An arginine juts from a helix whose exposed face continues as small alanines, a valine and a leucine, and it marks one end of this site on a RidA family protein from Streptomyces. A 93-residue minibinder was modelled with its four-stranded sheet across that face. Every structure and verdict here came from computation, and no affinity was measured.

Target: MSGGVQRVQSGSPWEDAFGFSRAVAAGDRVVVGGTTSFQGDILYGEGDPYEQARVALANALAAIAGFGLGPESVIAVRLLLTHARDVDDVGRAHKEVFDSVRPVMTMAVVSGFVDSRILVEVELEAFRGDLA

Starting binder: ERRILRRVREFIREDFGDRYDGPGVRLRLFDTENIFTLNAQFDRDGERVVFFMFYSKRRDEAFYQALDSDGRPFEPIDDLEEFFDEVRERYRR

A model of the two together, with the target as the first chain:
């Protein structure tokens, strides 16, 4: 690998508009910023927090796939949601993906996101170093 | 065993065999009770691309993405056979 810092985008127009990346790898650390269930212009799982979490996690995993990593490399997940009643649905989506990995996890209720249809946003961090 | 996973295992066996022997080729699988993911990464001739599959076993649904070196989608992939065709084409180049 050349260079110490690598960046991937996702095709979201917000990245150019506000000057950020979907994911950044710096040495052994890989950080994925806030990720929704958007794929292009389509928000998958409108009205469905479980589906939004599932697709958002898939999109975040796609971002680390760009660095050659899979779910087993994830060490931390943050799940941001707009309604406390959705905790069980979002937690279920997380468990389905990560039960065999068990990253640290934070779940927080926020007052909202920039698009009111977004119920869930995820962040994650992965480690690509030798952990032996 | 779900039909989609049987097709994926056949694809891997037929096209990658016992070895992922192309220079600049890496295949990574993650297979659990609830999900399956596949990364096929090609880093050849100054170009890096990743073909990513995420399959939810509970929903029997899959996502596919073809990602360029910047992580941007560059080719829509709508089903499993298109995914195989894209990966196979790159592996055989």
């Amino acid at each position: 690998m050349s260079g110490g810092v690598q960046r991937v985008q996702s095709g979201s127009p917000w990245e150019d508009a506000f000057g950020f990346s979907r994911a950044v790898a710096a040495g052994d650390r890989v950080v994925v910023g806030g990720t929704t269930s958007f794929q292009g212009d389509i928000l998958y799982g409108e009205g469905d927090p479980y589906e939004q979490a599932r697709v958002a996690l898939a999109n975040a995993l796609a971002a680390i796939a760009g660095f050659g990593l899979g779910p087993e490399s994830v060490i931390a997940v943050r799940l941001l949601l707009t309604h406390a009643r959705d905790v069980d649905d979002v937690g279920r989506a997380h468990k389905e993906v990560f039960d065999s990995v068990r990253p640290v996890m934070t779940m927080a209720v926020v007052s909202g996101f920039v698009d009111s249809r977004i119920l869930v946003e995820v962040e994650l961090e992965a480690f690509r170093g030798d952990l032996a | 065993e779900r039909r989609i996973l049987r097709r994926v295992r056949e694809f891997i066996r037929e096209d990658f065999g016992d070895r992922y022997d192309g220079p600049g080729v890496r295949l990574r699988l993650f297979d659990t009770e609830n999900i399956f993911t596949l990364n096929a990464q090609f880093d050849r001739d100054g170009e890096r691309v990743v073909f990513f599959m995420f399959y939810s076993k509970r929903r029997d649904e899959a996502f596919y993405q073809a990602l360029d070196s910047d992580g941007r989608p560059f080719e829509p992939i709508d089903d499993l056979e298109e995914f195989f065709d894209e990966v196979r084409e790159r592996y055989r180049r």

Each mutant carried several binder swaps and was compared with the reference, meaning the best design so far, initially the starting binder.

After F54W, S56G and R58L, the binder was predicted to bind far more loosely. Trp54 covered the same target Ala58, Leu61 and Val97 as the phenylalanine had. Gly56 no longer reached target Arg54, and Leu58 gave up a salt bridge to target Glu96. Weaker anchoring at this end was a plausible cause, though the larger ring may also have fitted poorly.

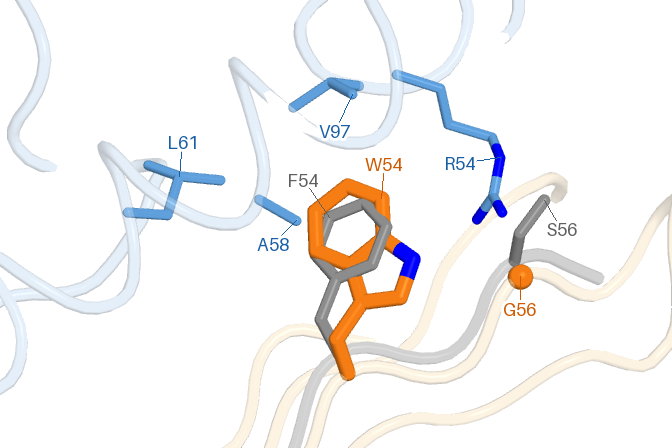
F54W and S56G near target Arg54, Ala58, Leu61 and Val97, with old side chains gray, new ones orange and target residues blue. In every panel, a dashed line is a polar contact in that particular model; the text counts only contacts that most of the models share.

The predicted affinity conferred by F63Y, D70E and P73K trailed that of the reference. Tyr63 hydrogen-bonded to target Arg54 but left target Gln39 and Ala58. Lys73 met target Ser10, while Glu70 lost the backbone hydrogen bond to target Gln9 and binder Arg72 lost its salt bridge to target Asp16, suggesting that this loop had loosened.

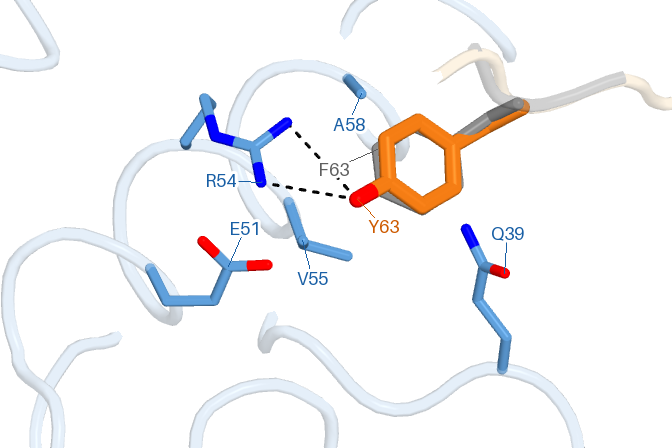
F63Y with target Gln39, Glu51, Arg54, Val55 and Ala58.

The F30L, N34Q and N39D mutant, set against the reference, was a much weaker predicted binder, with no reliable placement on the target. Phe30 had rested against target Pro71, Glu72 and Val101, Asn34 against target Glu96, and Asn39 against target Ala65. Losing the broad ring or putting a charge beside the alanine could each have hurt.

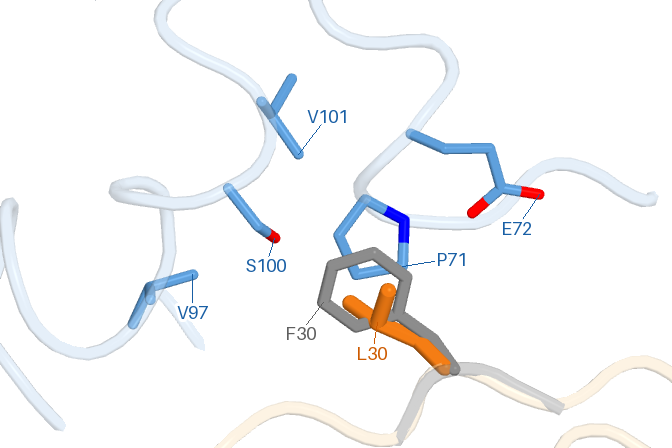
F30L, overlaid on the earlier design's pose, with target Pro71, Glu72, Val97, Ser100 and Val101.

The computed outcome for F52I, R58E and R72W was a large loss, and the docking became uncertain. The swaps removed the ring covering target Leu61, Ala62 and Ala65, along with the arginines paired with target Glu96 and Asp16. Glu58 would also have faced a like charge.

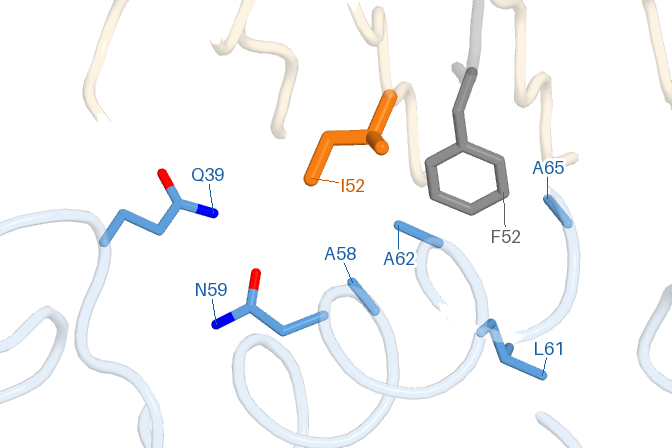
F52I with target Ala58, Leu61, Ala62 and Ala65.

Put simply, F30Y, F63M and D70S left the binder predicted to stick about as before, so the reference stayed. Tyr30 kept target Pro71 and Val101, trading Glu72 for a hydrogen bond to the target's Val97 backbone. Met63 still covered target Val55 and Ala58. Ser70 preserved the bond to target Gln9, which ran between backbones and did not require aspartate.

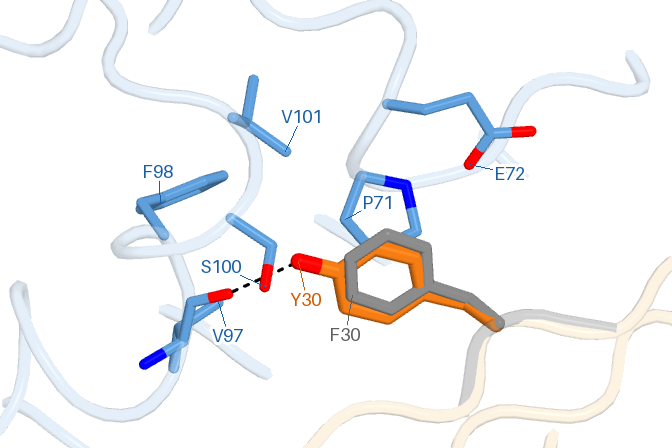
F30Y with target Pro71, Glu72, Val97 and Val101.

After T32V, I35Y and V50A, the binder was expected to hold on much more weakly. Val32 pressed closer to target Ser100, and Tyr35 added target Pro71 and a hydrogen bond to the backbone of target Val97, which isoleucine had simply touched. Ala50, however, hardly reached target Ala65. Either that gap or crowding by the tyrosine may have outweighed the additions.

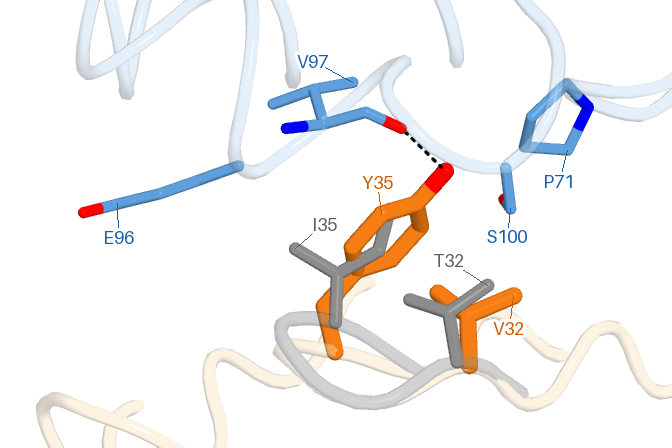
I35Y and T32V with target Pro71, Glu96, Val97 and Ser100.

The modelled affinity conferred by T32S, A40I and R48Q exceeded that of the reference, and this mutant became the new reference. Gln48 kept the arginine's hydrogen bond to the backbone of target Gly66, Ser32 only grazed target Glu96 and Ser100, and Ile40 made no lasting target contact. Binder Arg58 even lost its salt bridge to target Glu96. The contacts did not explain the gain.

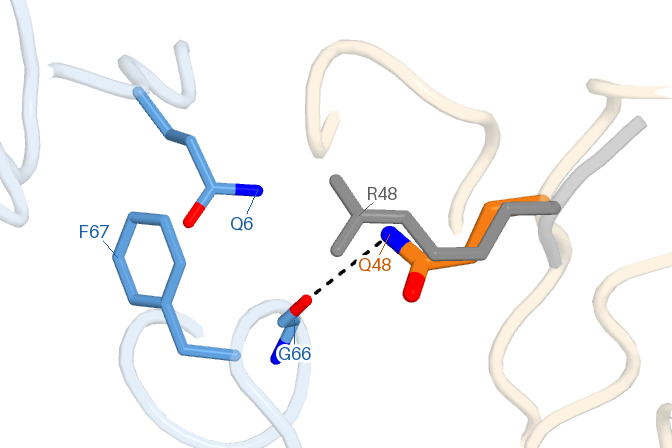
R48Q with target Gln6, Gly66 and Phe67.

The T37I, S56R and F63I mutant was computed to be a weaker binder than this reference. Ile37 stayed on target Pro71, and Ile63 shifted from target Ala58 to Val55. Ser56 had hydrogen-bonded to target Arg54, whereas Arg56 set a positive charge beside it. Arg56 also engaged target Tyr50 and Glu51, but binder Arg59 lost both, so the arginines may have been competing.

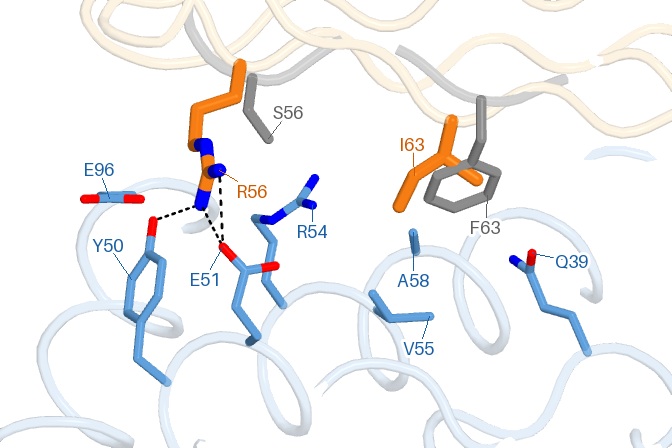
F63I and S56R with target Tyr50, Glu51, Arg54, Val55 and Ala58.

For F51L, S56R and Q65H, the predicted outcome was a heavy loss. Arg56 again bonded to target Tyr50 and sat near target Arg54, while binder Arg59 withdrew from both. His65 settled against target Ala62. Position 51 had no stable target contact either way, so any cost there might have come through the binder's own fold.

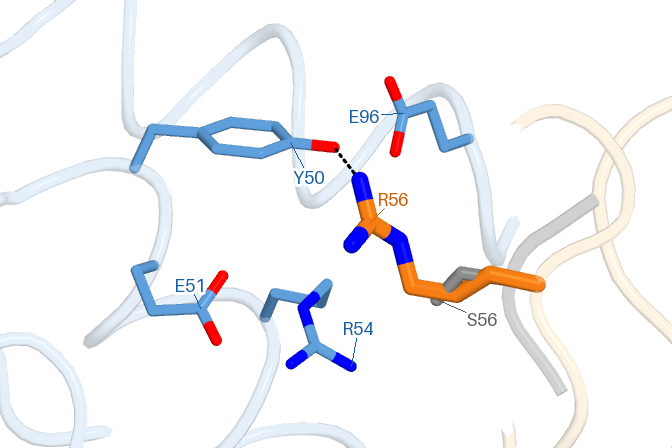
S56R with target Tyr50, Glu51, Arg54 and Glu96.

In short, F30R, F54H and F63Y were predicted to make the binder stick far less tightly, and no dependable arrangement emerged. Phenylalanines that had covered target Pro71, Val101, Leu61, Val97 and Ala58 gave way to more polar side chains, probably poor partners for such greasy surfaces.

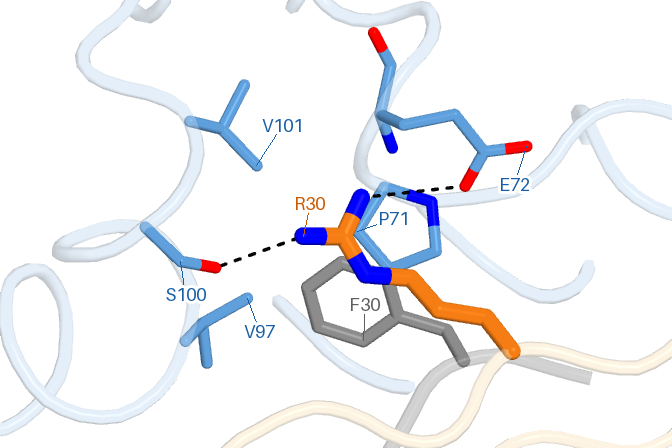
F30R with target Pro71, Glu72, Val97 and Val101.

After F63D, D70Q and R72K, the binder was predicted to bind more loosely. Asp63 exchanged nonpolar contact with target Ala58 for a salt bridge to target Arg54. Gln70 kept the backbone bond to target Gln9, but Lys72 lay along target Gln9 and Gly11 without pairing with Asp16. The new salt bridge apparently did not repay the losses.

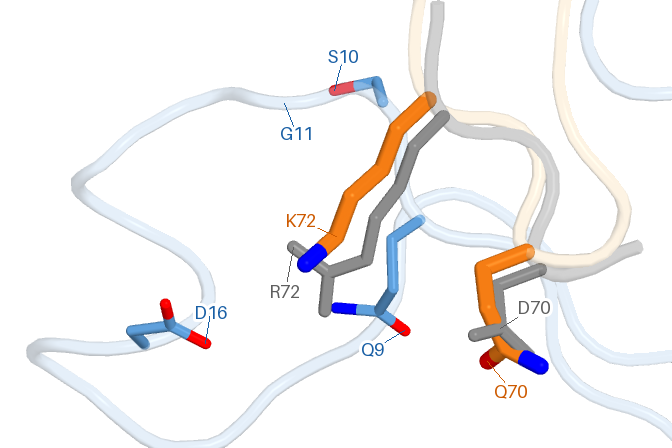
R72K and D70Q with target Gln9, Ser10, Gly11 and Asp16.

The expected affinity conferred by N34K, F52I and F54W fell far below the reference's, with no trustworthy complex. Lysine might have suited nearby target Glu96, but both rings around target Leu61 changed at once. A shorter, branched side chain next to a bulkier ring may have spoiled the fit to the helix.

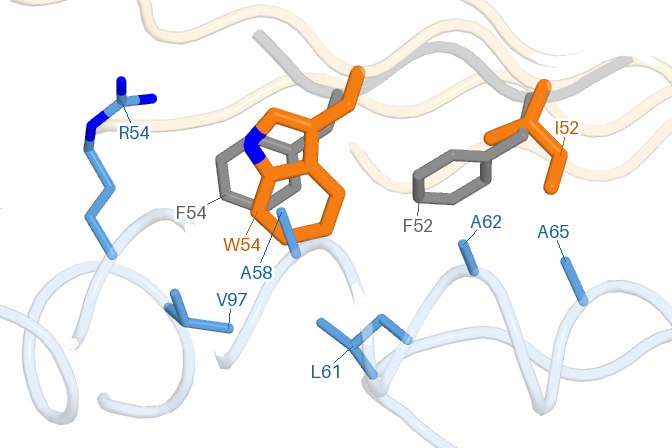
F54W and F52I with target Ala58, Leu61, Ala62, Ala65 and Val97.

The F30I, Q41L and G71P mutant was a far weaker binder in the prediction, and its position was unresolved. Gln41 had only skimmed target Gly66 and Gly68, and Gly71 the target's Val8 to Ser10. Losing the ring on target Pro71 was one suspect, and stiffening the binder's loop with proline was another.

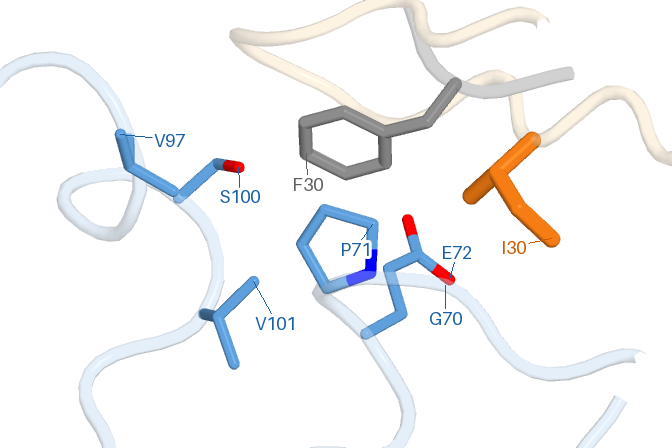
F30I with target Pro71, Glu72, Val97 and Val101.

The modelled result of F30I, F52Y and R59T was a steep loss, again without a convincing binding mode. Besides removing the ring at 30, it brought a hydroxyl to the nonpolar patch at target Leu61, Ala62 and Ala65, and took away Arg59's salt bridge to target Glu51. Their shares could not be separated.

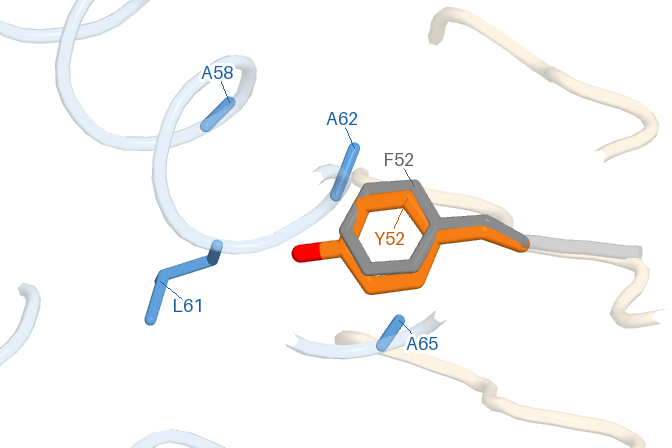
F52Y with target Ala58, Leu61, Ala62 and Ala65.

Put simply, F52L, E61I and L67K were predicted to make the binder stick much less tightly. Leu52 retained target Ala62 but missed Leu61 and Ala65. Ile61 could not replace the glutamate's salt bridge to target Arg54, and Lys67 merely brushed target Ala62, where leucine had nestled. Both nonpolar cover and charge pairing had thinned.

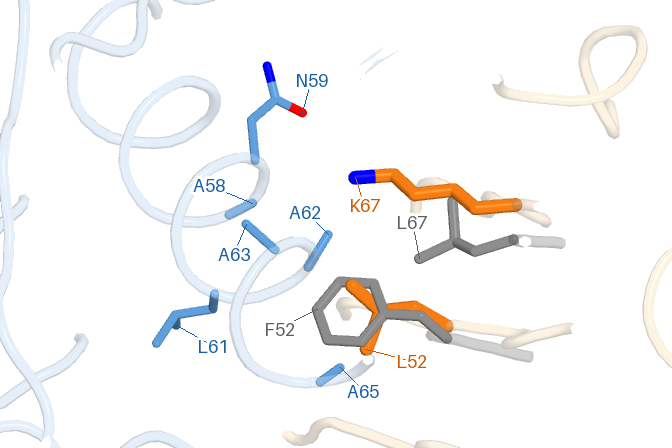
F52L and L67K with target Asn59, Leu61, Ala62, Ala63 and Ala65.

After F30Y, V50A and F54L, the binder was expected to bind far more loosely. Tyr30 kept the phenylalanine's partners, so suspicion fell on the smaller side chains. Ala50 left target Ala65, and Leu54 touched target Ala58 and Leu61 but fell short of Val97. Binder Ser56 and Leu67 also let go of target Arg54 and Ala62, respectively.

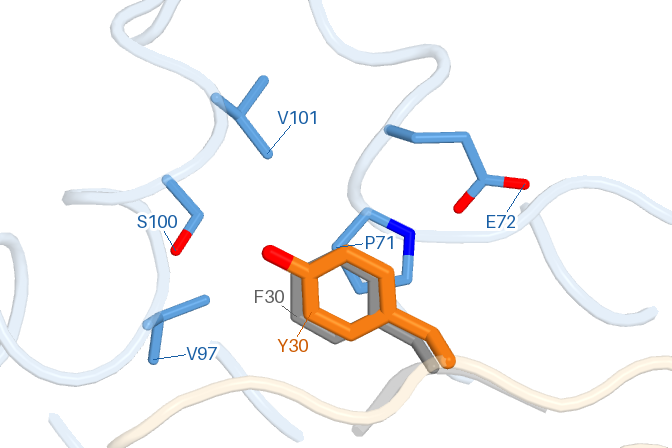
F30Y with target Pro71, Glu72, Val97 and Val101.

The computed affinity conferred by N34D, T37I and F63I surpassed that of the reference, so these swaps were carried forward. Asp34 stayed against target Glu96 despite their like charges, Ile37 offered target Pro71 a wholly nonpolar surface, and Ile63 moved from target Ala58 to Val55. Binder Asn39 and Gln41 gained hydrogen bonds to the backbone of target Ala65 and Gly66, although binder Val50 left Ala65. Both isoleucines and both bonds had appeared in the S56R mutant that was predicted to be weaker, so keeping serine, adding Asp34, or both presumably made the difference.

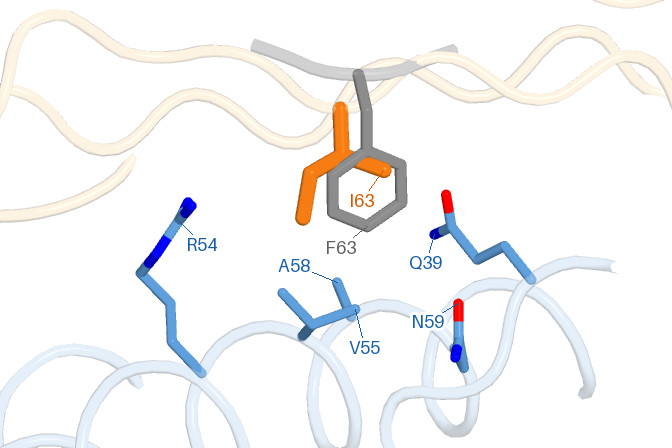
F63I with target Gln39, Arg54, Val55, Ala58 and Asn59.

The L27I, Q41I and S56R mutant, set against the updated reference, was a weaker predicted binder. Position 27 stayed off the interface, and Ile41 could not make glutamine's hydrogen bond to target Gly66. Arg56 reached target Tyr50 and Glu51 but replaced the bond to target Arg54 with a like-charge encounter. Binder Phe52 and Phe54 slipped off target Ala65 and Leu61, respectively, hinting at a poorer seat overall.

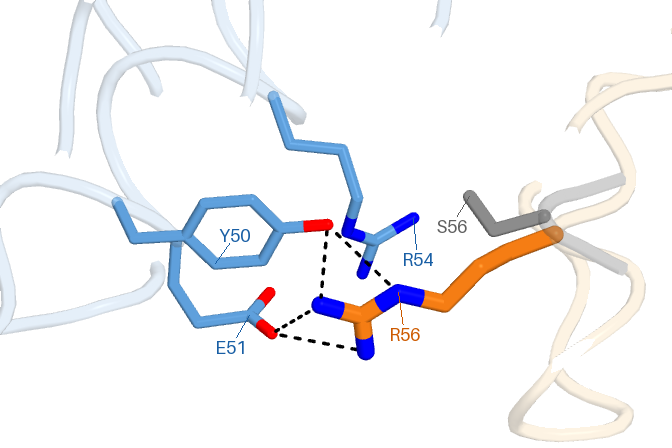
S56R with target Tyr50, Glu51 and Arg54.

For S56R, Q65H and D79T, the predicted outcome was a loss. His65 kept glutamine's hydrogen bond to target Asn59 and added contact with target Gln39 and Ala62, while position 79 stayed clear of the target. Arg56 again took target Tyr50 as binder Arg59 lost it, and serine's bond to target Arg54 disappeared, making S56R the likeliest cause.

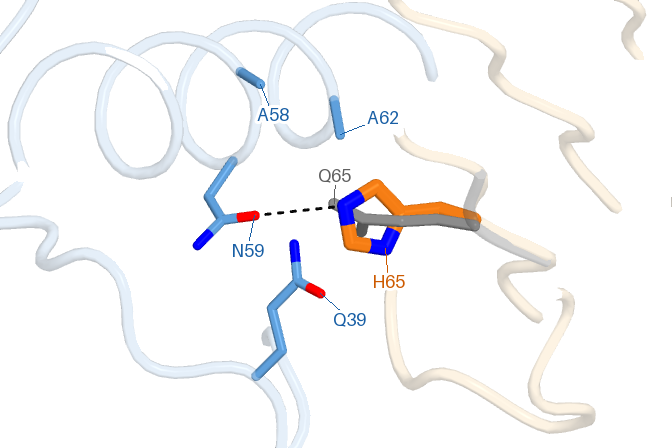
Q65H with target Gln39, Ala58, Asn59 and Ala62.

The best design overall combined T32S, A40I and R48Q with N34D, T37I and F63I. It was predicted to bind better than the start, with a confidently modelled interface.

Final binder: ERRILRRVREFIREDFGDRYDGPGVRLRLFDSEDIFILNIQFDRDGEQVVFFMFYSKRRDEAIYQALDSDGRPFEPIDDLEEFFDEVRERYRR

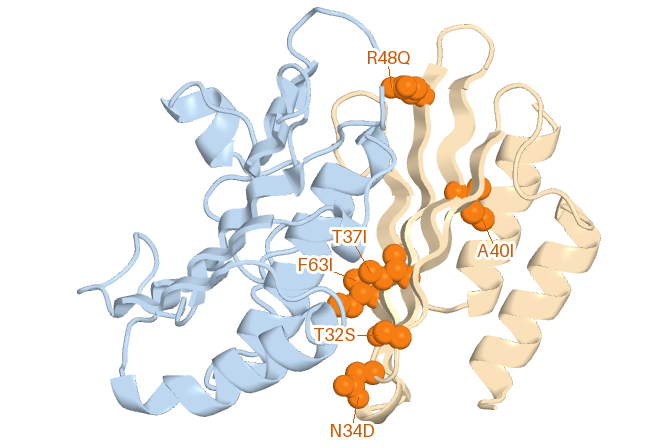
The final complex, with the target pale blue, the binder pale orange and side chains that differ from the start as orange spheres.

No swap was tested alone, so the lessons rested on recurring patterns. The predictions favored a nonpolar core, with binder Phe52 and Phe54 spread over target Ala58, Leu61, Ala62, Ala65 and Val97, and an aromatic ring at binder 30, phenylalanine or apparently tyrosine, against target Pro71 and Val101. Binder Ile35, Ile37, Ile63 and Leu67 flanked that core, with position 63 accepting several nonpolar shapes.

Around it, the predictions favored amides at binder 39 and 41 bonding to the target backbone, Ser56 and Glu61 partnering target Arg54, glutamine or histidine at 65 facing target Asn59, and Arg72 pairing with target Asp16 beside binder 70's backbone bond to target Gln9. The things to avoid, by the same models, were replacing Phe52 or Phe54, putting a nonaromatic residue at 30, shrinking Val50 to alanine, and placing arginine at 56 beside the target's own.